Designing a minibinder against a sigma 70 region 4 domain protein

Our target is an RNA polymerase sigma factor 70 region 4 type 2 domain-containing protein, and the sequence here may be just one domain of it.

Target sequence: MPLDKKRLKRYRGNKSRLKRIDQKITELCSREVEVVSGKVVGSSEDFPYIEVRTSVQMYDPEENDNLNKQIRRKEAERLALWKEVHEVEEYIENIPDPEIKEIFELSFVEGKKQQEIAEQLHIDRSYVSKKINSYLKDSHFSQK

The starting design is a minibinder of 66 residues: SKEIIILIIIIIISIILIKLSKKWLKENAGSGDVEGLNKAHRIINMSNHIKTKAIEELYVAIKREQ

This is the structural model for those sequences.
């Protein structure tokens, strides 16, 4: 199941989105369900048997169900995104060559441009581009 | 490792909080204690979220030690 360059490029955006989904779930989990007033109609057990009306504050079950559904949907969305993010992180962590691993981390985790990577590592810019493309190509052949 | 132990403890506490809060809800479902019902649901939902994140972090921590 090889990673392609597009999934690597999406990593930073997906990581930020994962953080925002976490924040949304925390907000939903902290949200209180509104109280509604309901009327309860009863009758006296004693004569005269008359209708008695009482107003009570009731927990709204429909609003609670809607909130729980939103939380469950967001948790499913979060899990799918976490899996995609984790696969990229695991791929980069498992790169055996420390030079290539550092190039991938600077490019895809930190979001640095190839020129910036070349300057930081004191190497040629074309070397950065060549190593990224070469490793991705070799990785596809090796992982059959 | 200390990280793995801490994560396991967080998961256990979350499970206990969920179980206690669900028991409270069953015992108090018709009580009219709206503040208590809201609090129990918040505890359940937040504890589930914390548990999910702790399980994910535990998986990553265990894989890194292998």
């Amino acid at each position: 199941m090889p990673l392609d360059k597009k999934r690597l490029k999406r990593y930073r955006g997906n990581k930020s989105r994962l953080k925002r989904i976490d924040q949304k779930i925390t907000e939903l989990c902290s949200r209180e369900v509104e109280v509604v007033s309901g009327k309860v109609v009863g009758s006296s057990e004693d004569f005269p048997y008359i209708e008695v009306r009482t107003s009570v504050q009731m927990y709204d079950p429909e609003e609670n169900d809607n909130l729980n559904k939103q939380i469950r949907r967001k948790e499913a969305e979060r899990l799918a995104l976490w899996k995609e993010v984790h696969e990229v992180e695991e791929y980069i962590e498992n790169i055996p060559d420390p030079e290539i691993k550092e190039i991938f981390e600077l490019s895809f985790v930190e979001g640095k441009k190839q020129q910036e990577i070349a300057e930081q590592l004191h190497i040629d810019r074309s070397y950065v581009s060549k190593k990224i493309n070469s490793y991705l190509k070799d990785s596809h052949f090796s992982q059959k | 490792s200390k990280e793995i132990i801490i994560l396991i403890i967080i998961i256990i506490i979350s499970i206990i909080l969920i179980k206690l809060s669900k028991k409270w809800l069953k015992e108090n479902a018709g009580s009219g204690d709206v503040e208590g019902l809201n609090k129990a649901h918040r505890i359940i939902n937040m504890s589930n979220h914390i548990k999910t994140k702790a399980i994910e972090e535990l998986y990553v921590a265990i894989k890194r030690e292998q």

The site is mostly helical. On the target it takes in the stretch from Asp22 to Ser30, a loop from Arg31 to Val33, strand residues including Val35 and Tyr59, and a long helical surface from Asn64 to Glu93. The binder lays its second helix along this site, with its early turns near the strands and its late turns near target Trp82 and His86.

All the structures and binding outcomes here come from computational prediction, and none from measurement. Each mutant is made from the best design so far, called the reference, and compared with it.

What happens when N38F puts an aromatic ring in place of a small amide early in the binder's second helix?

Result: Predicted affinity falls sharply. In the reference, binder Asn38 rests against target Glu32 and hydrogen bonds to the backbone of Val33. A phenylalanine side chain cannot make that bond and needs more room. Either could matter, but the mutant cannot be placed reliably on the target, so this is an inference.

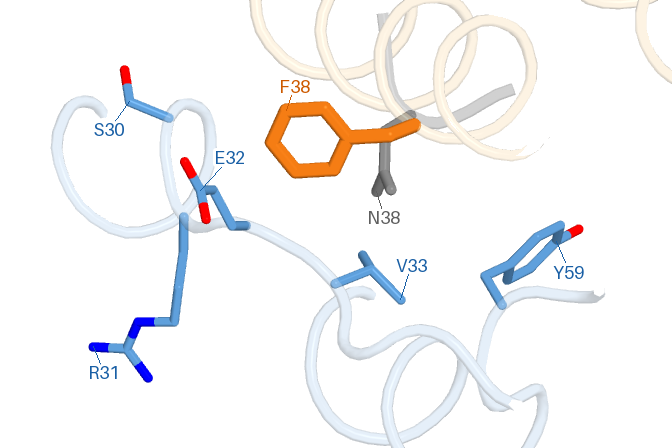
N38F is shown near target Glu32, Val33 and Tyr59, with the old side chain in gray, the new one in orange and target residues in blue. Only one of the repeated predictions is pictured each time, with dashes for its possible hydrogen bonds; only those that persist from model to model count as bonds in the text.

Toward the other end of the helix, what do Y59R and V60N do together?

Result: The calculation strongly disfavors the pair. Binder Tyr59 and Val60 both lie against target Trp82 and His86, and their more polar replacements may cover those rings less well. With no dependable pose for the mutant, and both mutations made at once, we cannot divide the blame.

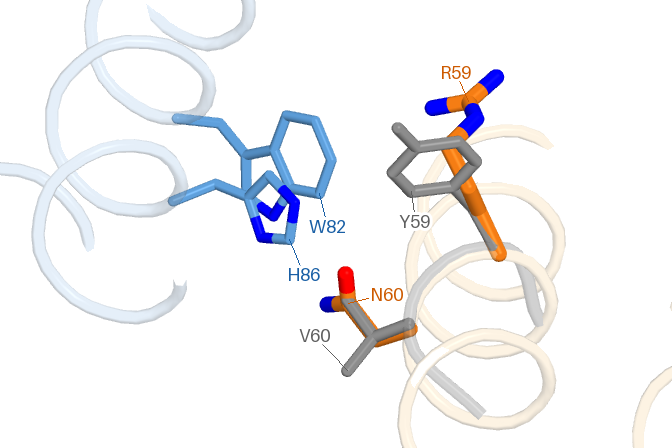
Y59R and V60N appear beside target Trp82 and His86, with the mutant laid onto the reference pose.

Suppose two polar side chains become hydrophobic, through H49V and E56M. Which way does the prediction go?

Result: The mutant is inferior by the score. Binder His49 touches target Ile25 and hydrogen bonds to Glu75, while binder Glu56 forms a salt bridge with target Arg78 and leans on Trp82. Neither replacement can keep those polar bonds, but the mutant's position is too uncertain to say whether that is the cause.

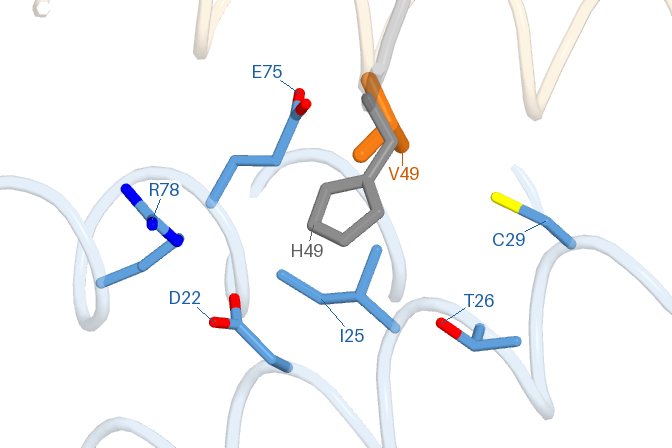
H49V is shown among target Asp22, Ile25, Glu75 and Arg78.

What about M46E, which brings a negative charge to the middle of the helix?

Result: Predicted affinity is about the same, and the reference stays. Binder Met46 sits against target Thr26 and Cys29, whereas the glutamate finds no lasting partner and the binder adopts a different pose. The tie therefore does not show that a charge fits where the methionine sits.

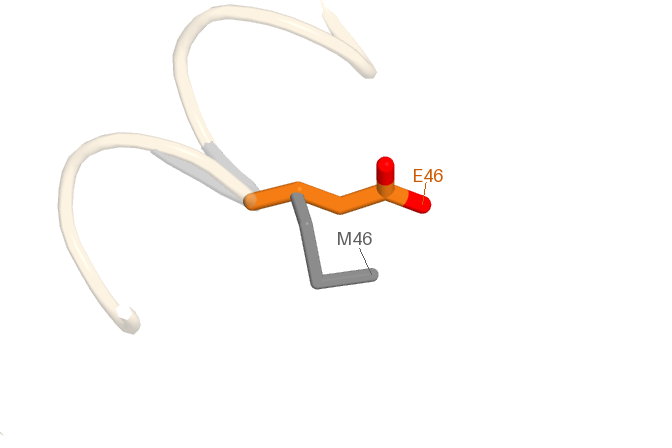
M46E is shown with the old binder laid onto the new pose, and no target residue near enough to draw.

How does the binder respond to two amides late in the helix, Y59Q and K63N?

Result: The modelled interface deteriorates. Binder Tyr59 meets target Trp82 and His86, but glutamine only grazes Trp82. Binder Lys63 forms a salt bridge with target Glu90, but the shorter, neutral asparagine just brushes His86 and Glu90. Lost packing, lost charge pairing or both could be responsible.

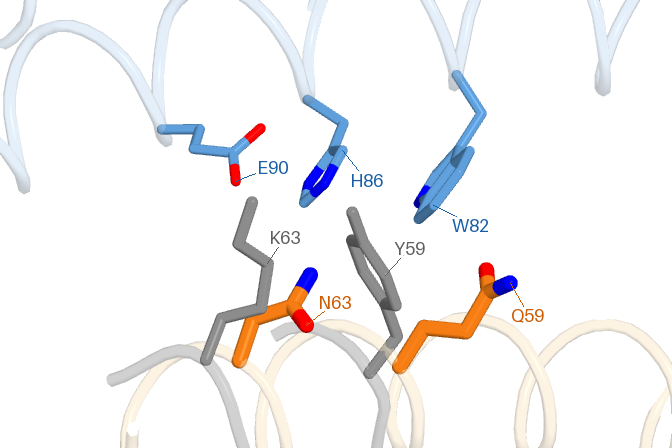
Y59Q and K63N are shown facing target Trp82, His86 and Glu90.

What should we expect from H49F, which exchanges one ring for another?

Result: Predicted affinity rises, and this mutant becomes the reference. Binder Phe49 gives up the histidine's hydrogen bond to target Glu75, keeps the contact with Ile25, and adds packing against Asp22 and Arg78. The larger, nonpolar ring plausibly suits the isoleucine and the carbon portions of those charged side chains. Farther along, binder Arg64 gains a salt bridge with target Glu93, which may also contribute.

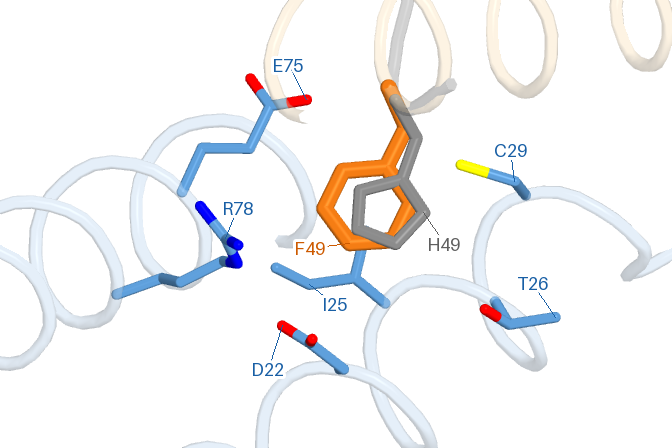
H49F is shown with target Asp22, Ile25, Glu75 and Arg78.

With Phe49 carried forward, what follows from enlarging one side chain by L37F and shrinking another by V60S?

Result: The pair is predicted to impair binding severely. Binder Phe37 contacts target Tyr59, as the leucine does, but binder Ser60 scarcely reaches target Trp82 and His86, which the valine covers. Binder His41 also loses its packing against target Tyr59, and binder Arg64 its salt bridge. Reduced nonpolar contact at position 60 is a reasonable suspect, though the added bulk at 37 is not cleared.

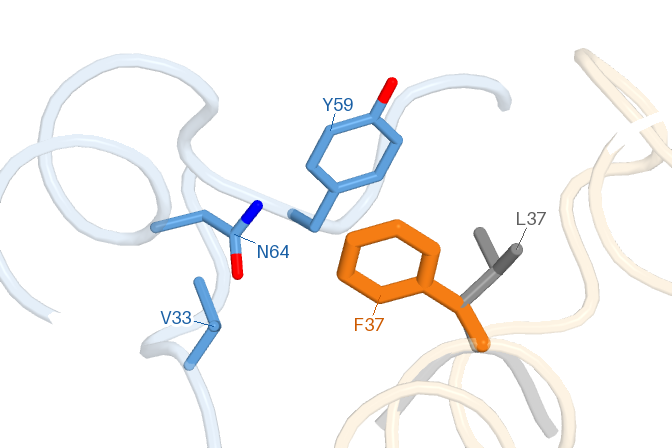
L37F is shown near target Val33, Tyr59 and Asn64.

Now N45R adds a positive charge and E56L removes a negative one. How does this mutant compare?

Result: The modelled interface improves, and both mutations join Phe49 in the new reference. Binder Asn45 contacts target Cys29 and Ile71 and hydrogen bonds to Asn68. Arginine keeps that packing, extends it to target Leu67, and hydrogen bonds instead to Asn64 and the backbone of Arg31. Its long stem and polar tip seem able to serve both helix and loop. Binder Leu56 gives up the glutamate's salt bridge with target Arg78 and lies against Leu79 as well as Trp82, a fitting place for a nonpolar group. The credit belongs to the pair.

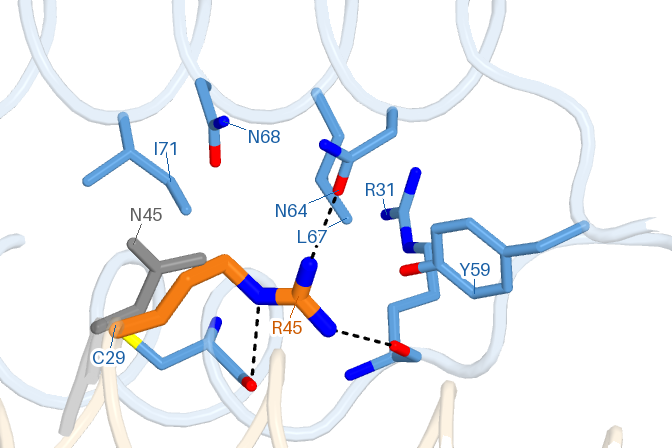
N45R is shown among target Cys29, Arg31, Asn64, Leu67, Asn68 and Ile71.

One turn earlier, what is the effect of R42H?

Result: Predicted affinity falls steeply. Binder Arg42 lies along target Ser30 and Glu32 and forms a salt bridge with the latter. Histidine, shorter and mostly uncharged, holds no consistent contact. The pose shifts, binder Val34 leaves target Val35, and binder Asn38 and Arg45 lose their hydrogen bonds to the target's loop backbone. Arg42 thus appears to help hold its neighbors in register.

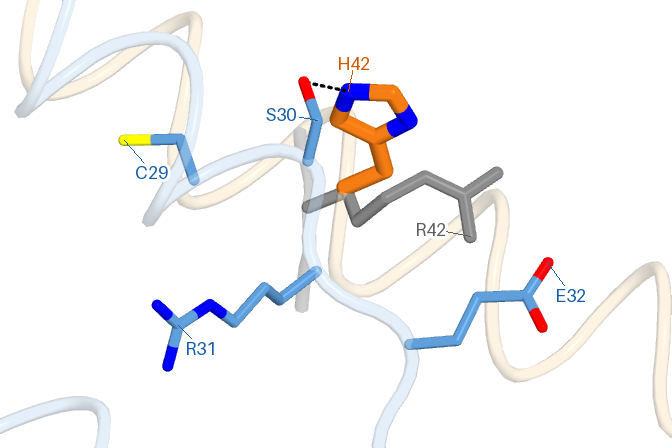
R42H is shown beside target Cys29, Ser30, Arg31 and Glu32.

And if K39E reverses a charge nearby?

Result: The calculation has no real preference, so Lys39 stays. Neither lysine nor glutamate at this binder position keeps a contact with the target, which probably explains the indifference.

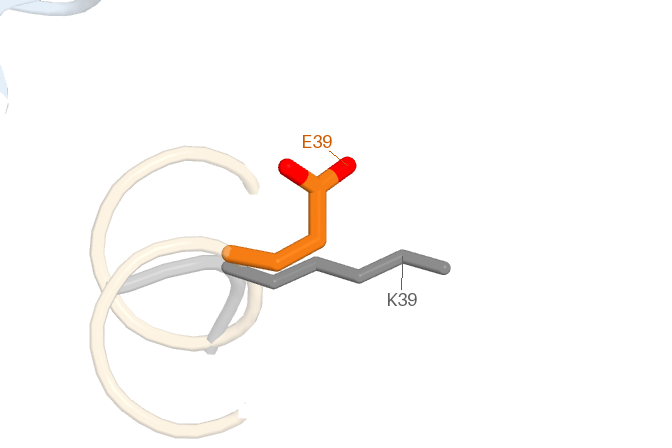
K39E is shown with no target residue close enough to draw.

What comes of combining a large ring, V60W, with K63N?

Result: This mutant is disfavored by the calculation. Binder Trp60 retains the valine's contacts with target Trp82 and His86 and reaches Glu90, while binder Glu57 gains a hydrogen bond to target Trp82. However, the salt bridges from binder positions 63 and 64 to target Glu90 and Glu93 both disappear. Those losses may outweigh the added contacts, although neither mutation is tested alone.

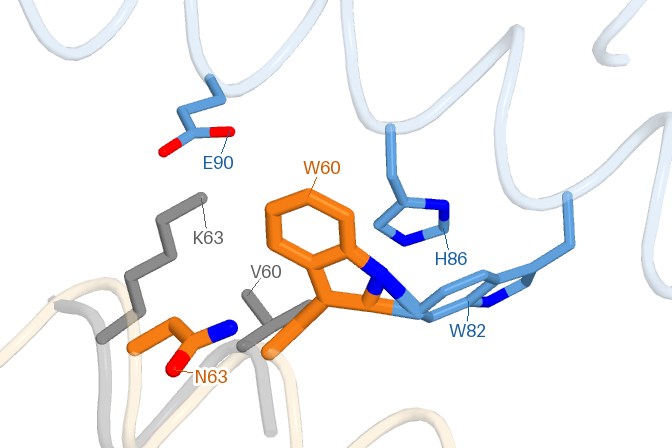
V60W and K63N are shown against target Trp82, His86 and Glu90.

Where do H41N and F49E, each replacing a ring with a smaller polar group, take the design?

Result: The modelled interface deteriorates greatly. In the reference, binder His41 rests on target Tyr59, and binder Phe49 on target Asp22, Ile25 and Arg78. The mutant sits differently, with its Asn41 against target Thr26 and Cys29, hydrogen bonding to the threonine, and its Glu49 just skimming target Met58 and Tyr59. A carboxylate may be unwelcome beside target Asp22 and Ile25, but this mutant alone cannot separate the two mutations.

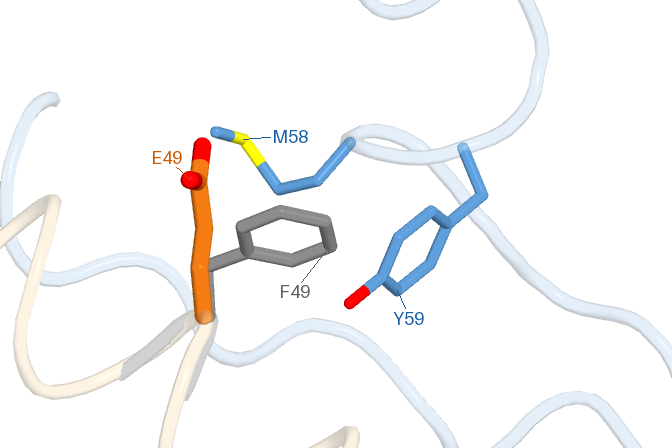
F49E is shown near target Met58 and Tyr59, with the old binder laid onto the new pose.

What does L56Q, from a hydrocarbon to a neutral amide, do to the prediction?

Result: Predicted affinity holds roughly level, and Leu56 is kept. Glutamine loses the leucine's contact with target Leu79, stays against Trp82 and adds a hydrogen bond to Arg78. The exchange looks even, suggesting that this binder position need not be strictly hydrophobic.

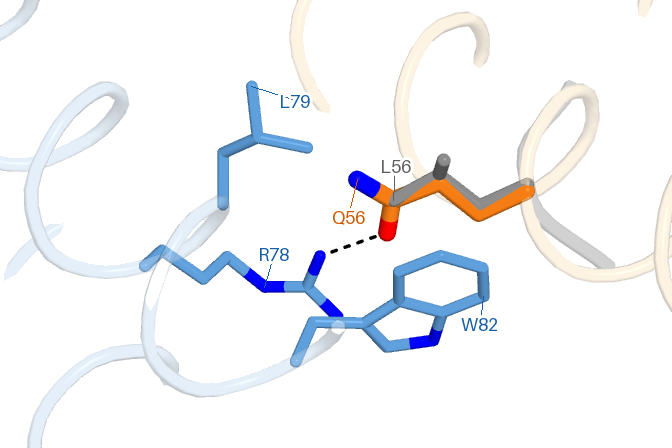
L56Q is shown with target Arg78, Leu79 and Trp82.

Then what about L56V at the same position, together with R64N?

Result: These mutations are predicted to impair binding. The shorter valine still meets target Trp82 but no longer Leu79, and asparagine at binder position 64 loses the arginine's packing and salt bridge with target Glu93. Either could matter, since valine, unlike glutamine, offers no hydrogen bond in return for the contact it gives up.

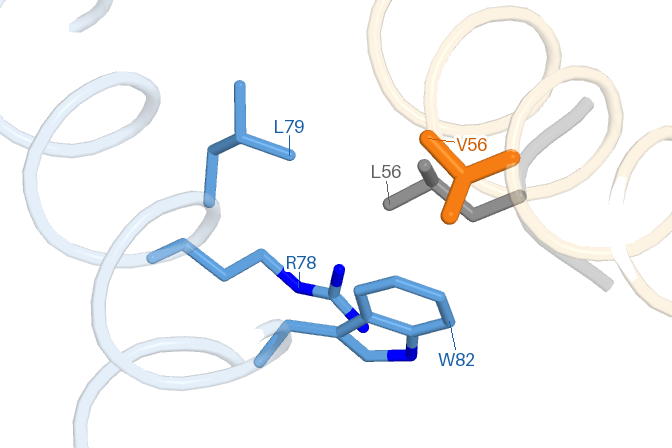
L56V is shown next to target Arg78, Leu79 and Trp82.

How does H41N behave on its own?

Result: By the score it is about equal to the reference, which keeps His41. The histidine's packing against target Tyr59 gives way to a hydrogen bond with the same residue, and binder Asn38 loses its contact with that tyrosine. This tolerance points to F49E as the likelier cause of the large predicted loss when the two are combined.

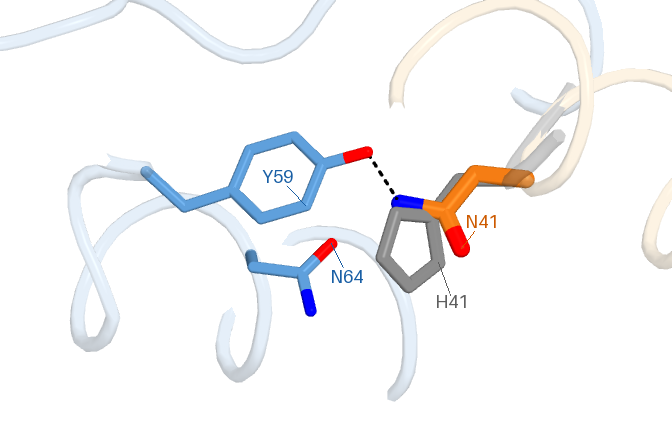
H41N is shown near target Tyr59 and Asn64.

What if two arginines become short, branched residues, through R42T and R45V?

Result: The mutant is far inferior by the score. Binder Thr42 has no salt bridge to target Glu32 and only glances off Cys29 and Ser30. Binder Val45 keeps just target Cys29, without the arginine's hydrogen bonds or its packing on Leu67 and Ile71. The pose shifts, and binder His41 parts from target Tyr59. Both new side chains seem too short to engage the loop.

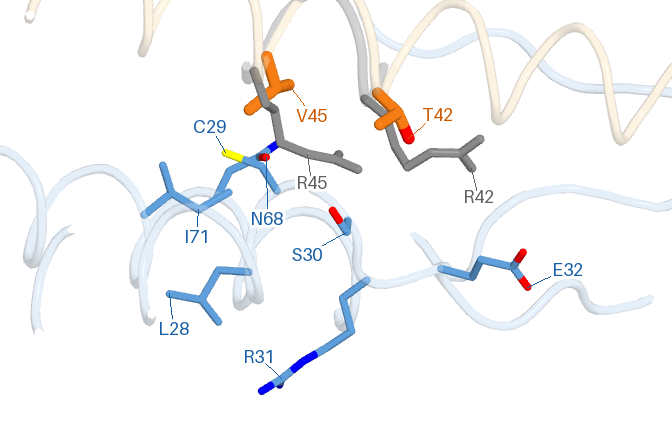
R42T and R45V are shown among target Cys29, Ser30, Arg31, Glu32 and Ile71.

M46L swaps one hydrophobic side chain for another. What is your guess?

Result: Predicted affinity is essentially unchanged, and Met46 remains. Leucine keeps the methionine's contact with target Cys29 but not Thr26, and binder Arg45 loses its hydrogen bond to the backbone of target Arg31. That particular bond therefore appears dispensable here.

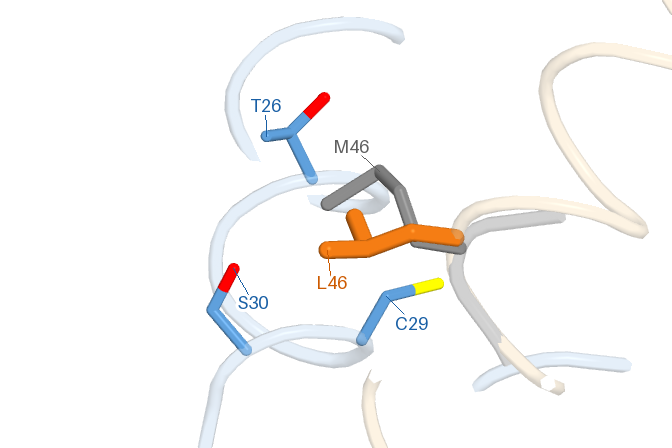
M46L is shown beside target Thr26, Cys29 and Ser30.

How do two leucines fare, introduced by R45L and Y59L?

Result: The calculation heavily disfavors them. Binder Leu45 still touches target Cys29 and Ile71 but lacks the arginine's hydrogen bonds and its reach to Leu67. Binder Tyr59 by now only brushes target Trp82 and His86, and leucine there makes no stable contact. The pose shifts, with binder Asn38 losing target Val33 and Tyr59, and binder Lys63 losing its salt bridge. The contacts cast more suspicion on R45L, without isolating it.

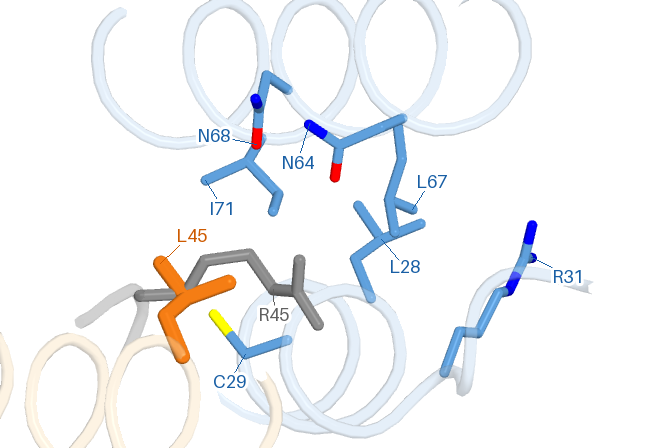
R45L is shown with target Cys29, Arg31, Asn64, Leu67 and Ile71.

What happens with R45K and F49L, which keep the positive charge at one position and the nonpolar character at the other?

Result: Predicted affinity falls a long way. No trustworthy pose emerges, so there are no new contacts to explain why. Lysine lacks the broad hydrogen-bonding tip that binder Arg45 presents to target Arg31 and Asn64, and leucine lacks the flat face that binder Phe49 offers target Asp22, Ile25 and Arg78. Shape may matter at either position or both.

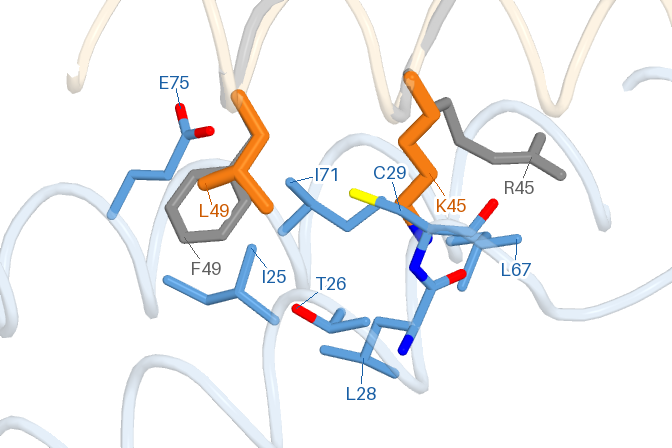
R45K and F49L appear near target Ile25, Cys29, Leu67, Ile71 and Glu75, with the mutant laid onto the reference pose.

The best design overall carries H49F, N45R and E56L. It is far superior to the starting design by the score, and its interface is predicted with confidence.

Final sequence: SKEIIILIIIIIISIILIKLSKKWLKENAGSGDVEGLNKAHRIIRMSNFIKTKAILELYVAIKREQ

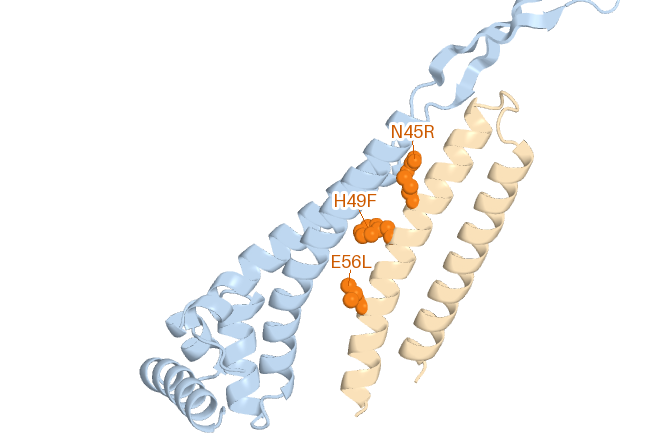
The whole final complex is shown with the target in pale blue, the binder in pale orange and the side chains that differ from the start as orange spheres.

So what does this target want from a binder? The predictions favor a long helix engaged from end to end. Beside the target's loop, they favor binder Asn38, a small amide that bonds to the backbone of target Val33, and binder Arg42, a long cation that pairs with target Glu32. In the middle, they favor a nonpolar aromatic ring at binder position 49, against target Asp22, Ile25 and Arg78. Single mutations support all three preferences.

From paired mutations, and so less certainly, the predictions favor arginine at binder position 45 for both packing and hydrogen bonds, a compact hydrophobe at 60 against target Trp82 and His86, and positive charges at binder 63 and 64 facing target Glu90 and Glu93. Binder Val34 and Leu37 supply nonpolar contact with the target's strands. There is latitude at binder position 56 for leucine or glutamine, at 41 for histidine or asparagine, at 46 for methionine or leucine, and at 39 for either charge.

The calculation disfavors a bulky ring at binder position 38, and mutants that shorten the arginines at 42 or 45, remove the ring at 49, make 60 small and polar, or take away the positive charges at the helix's far end.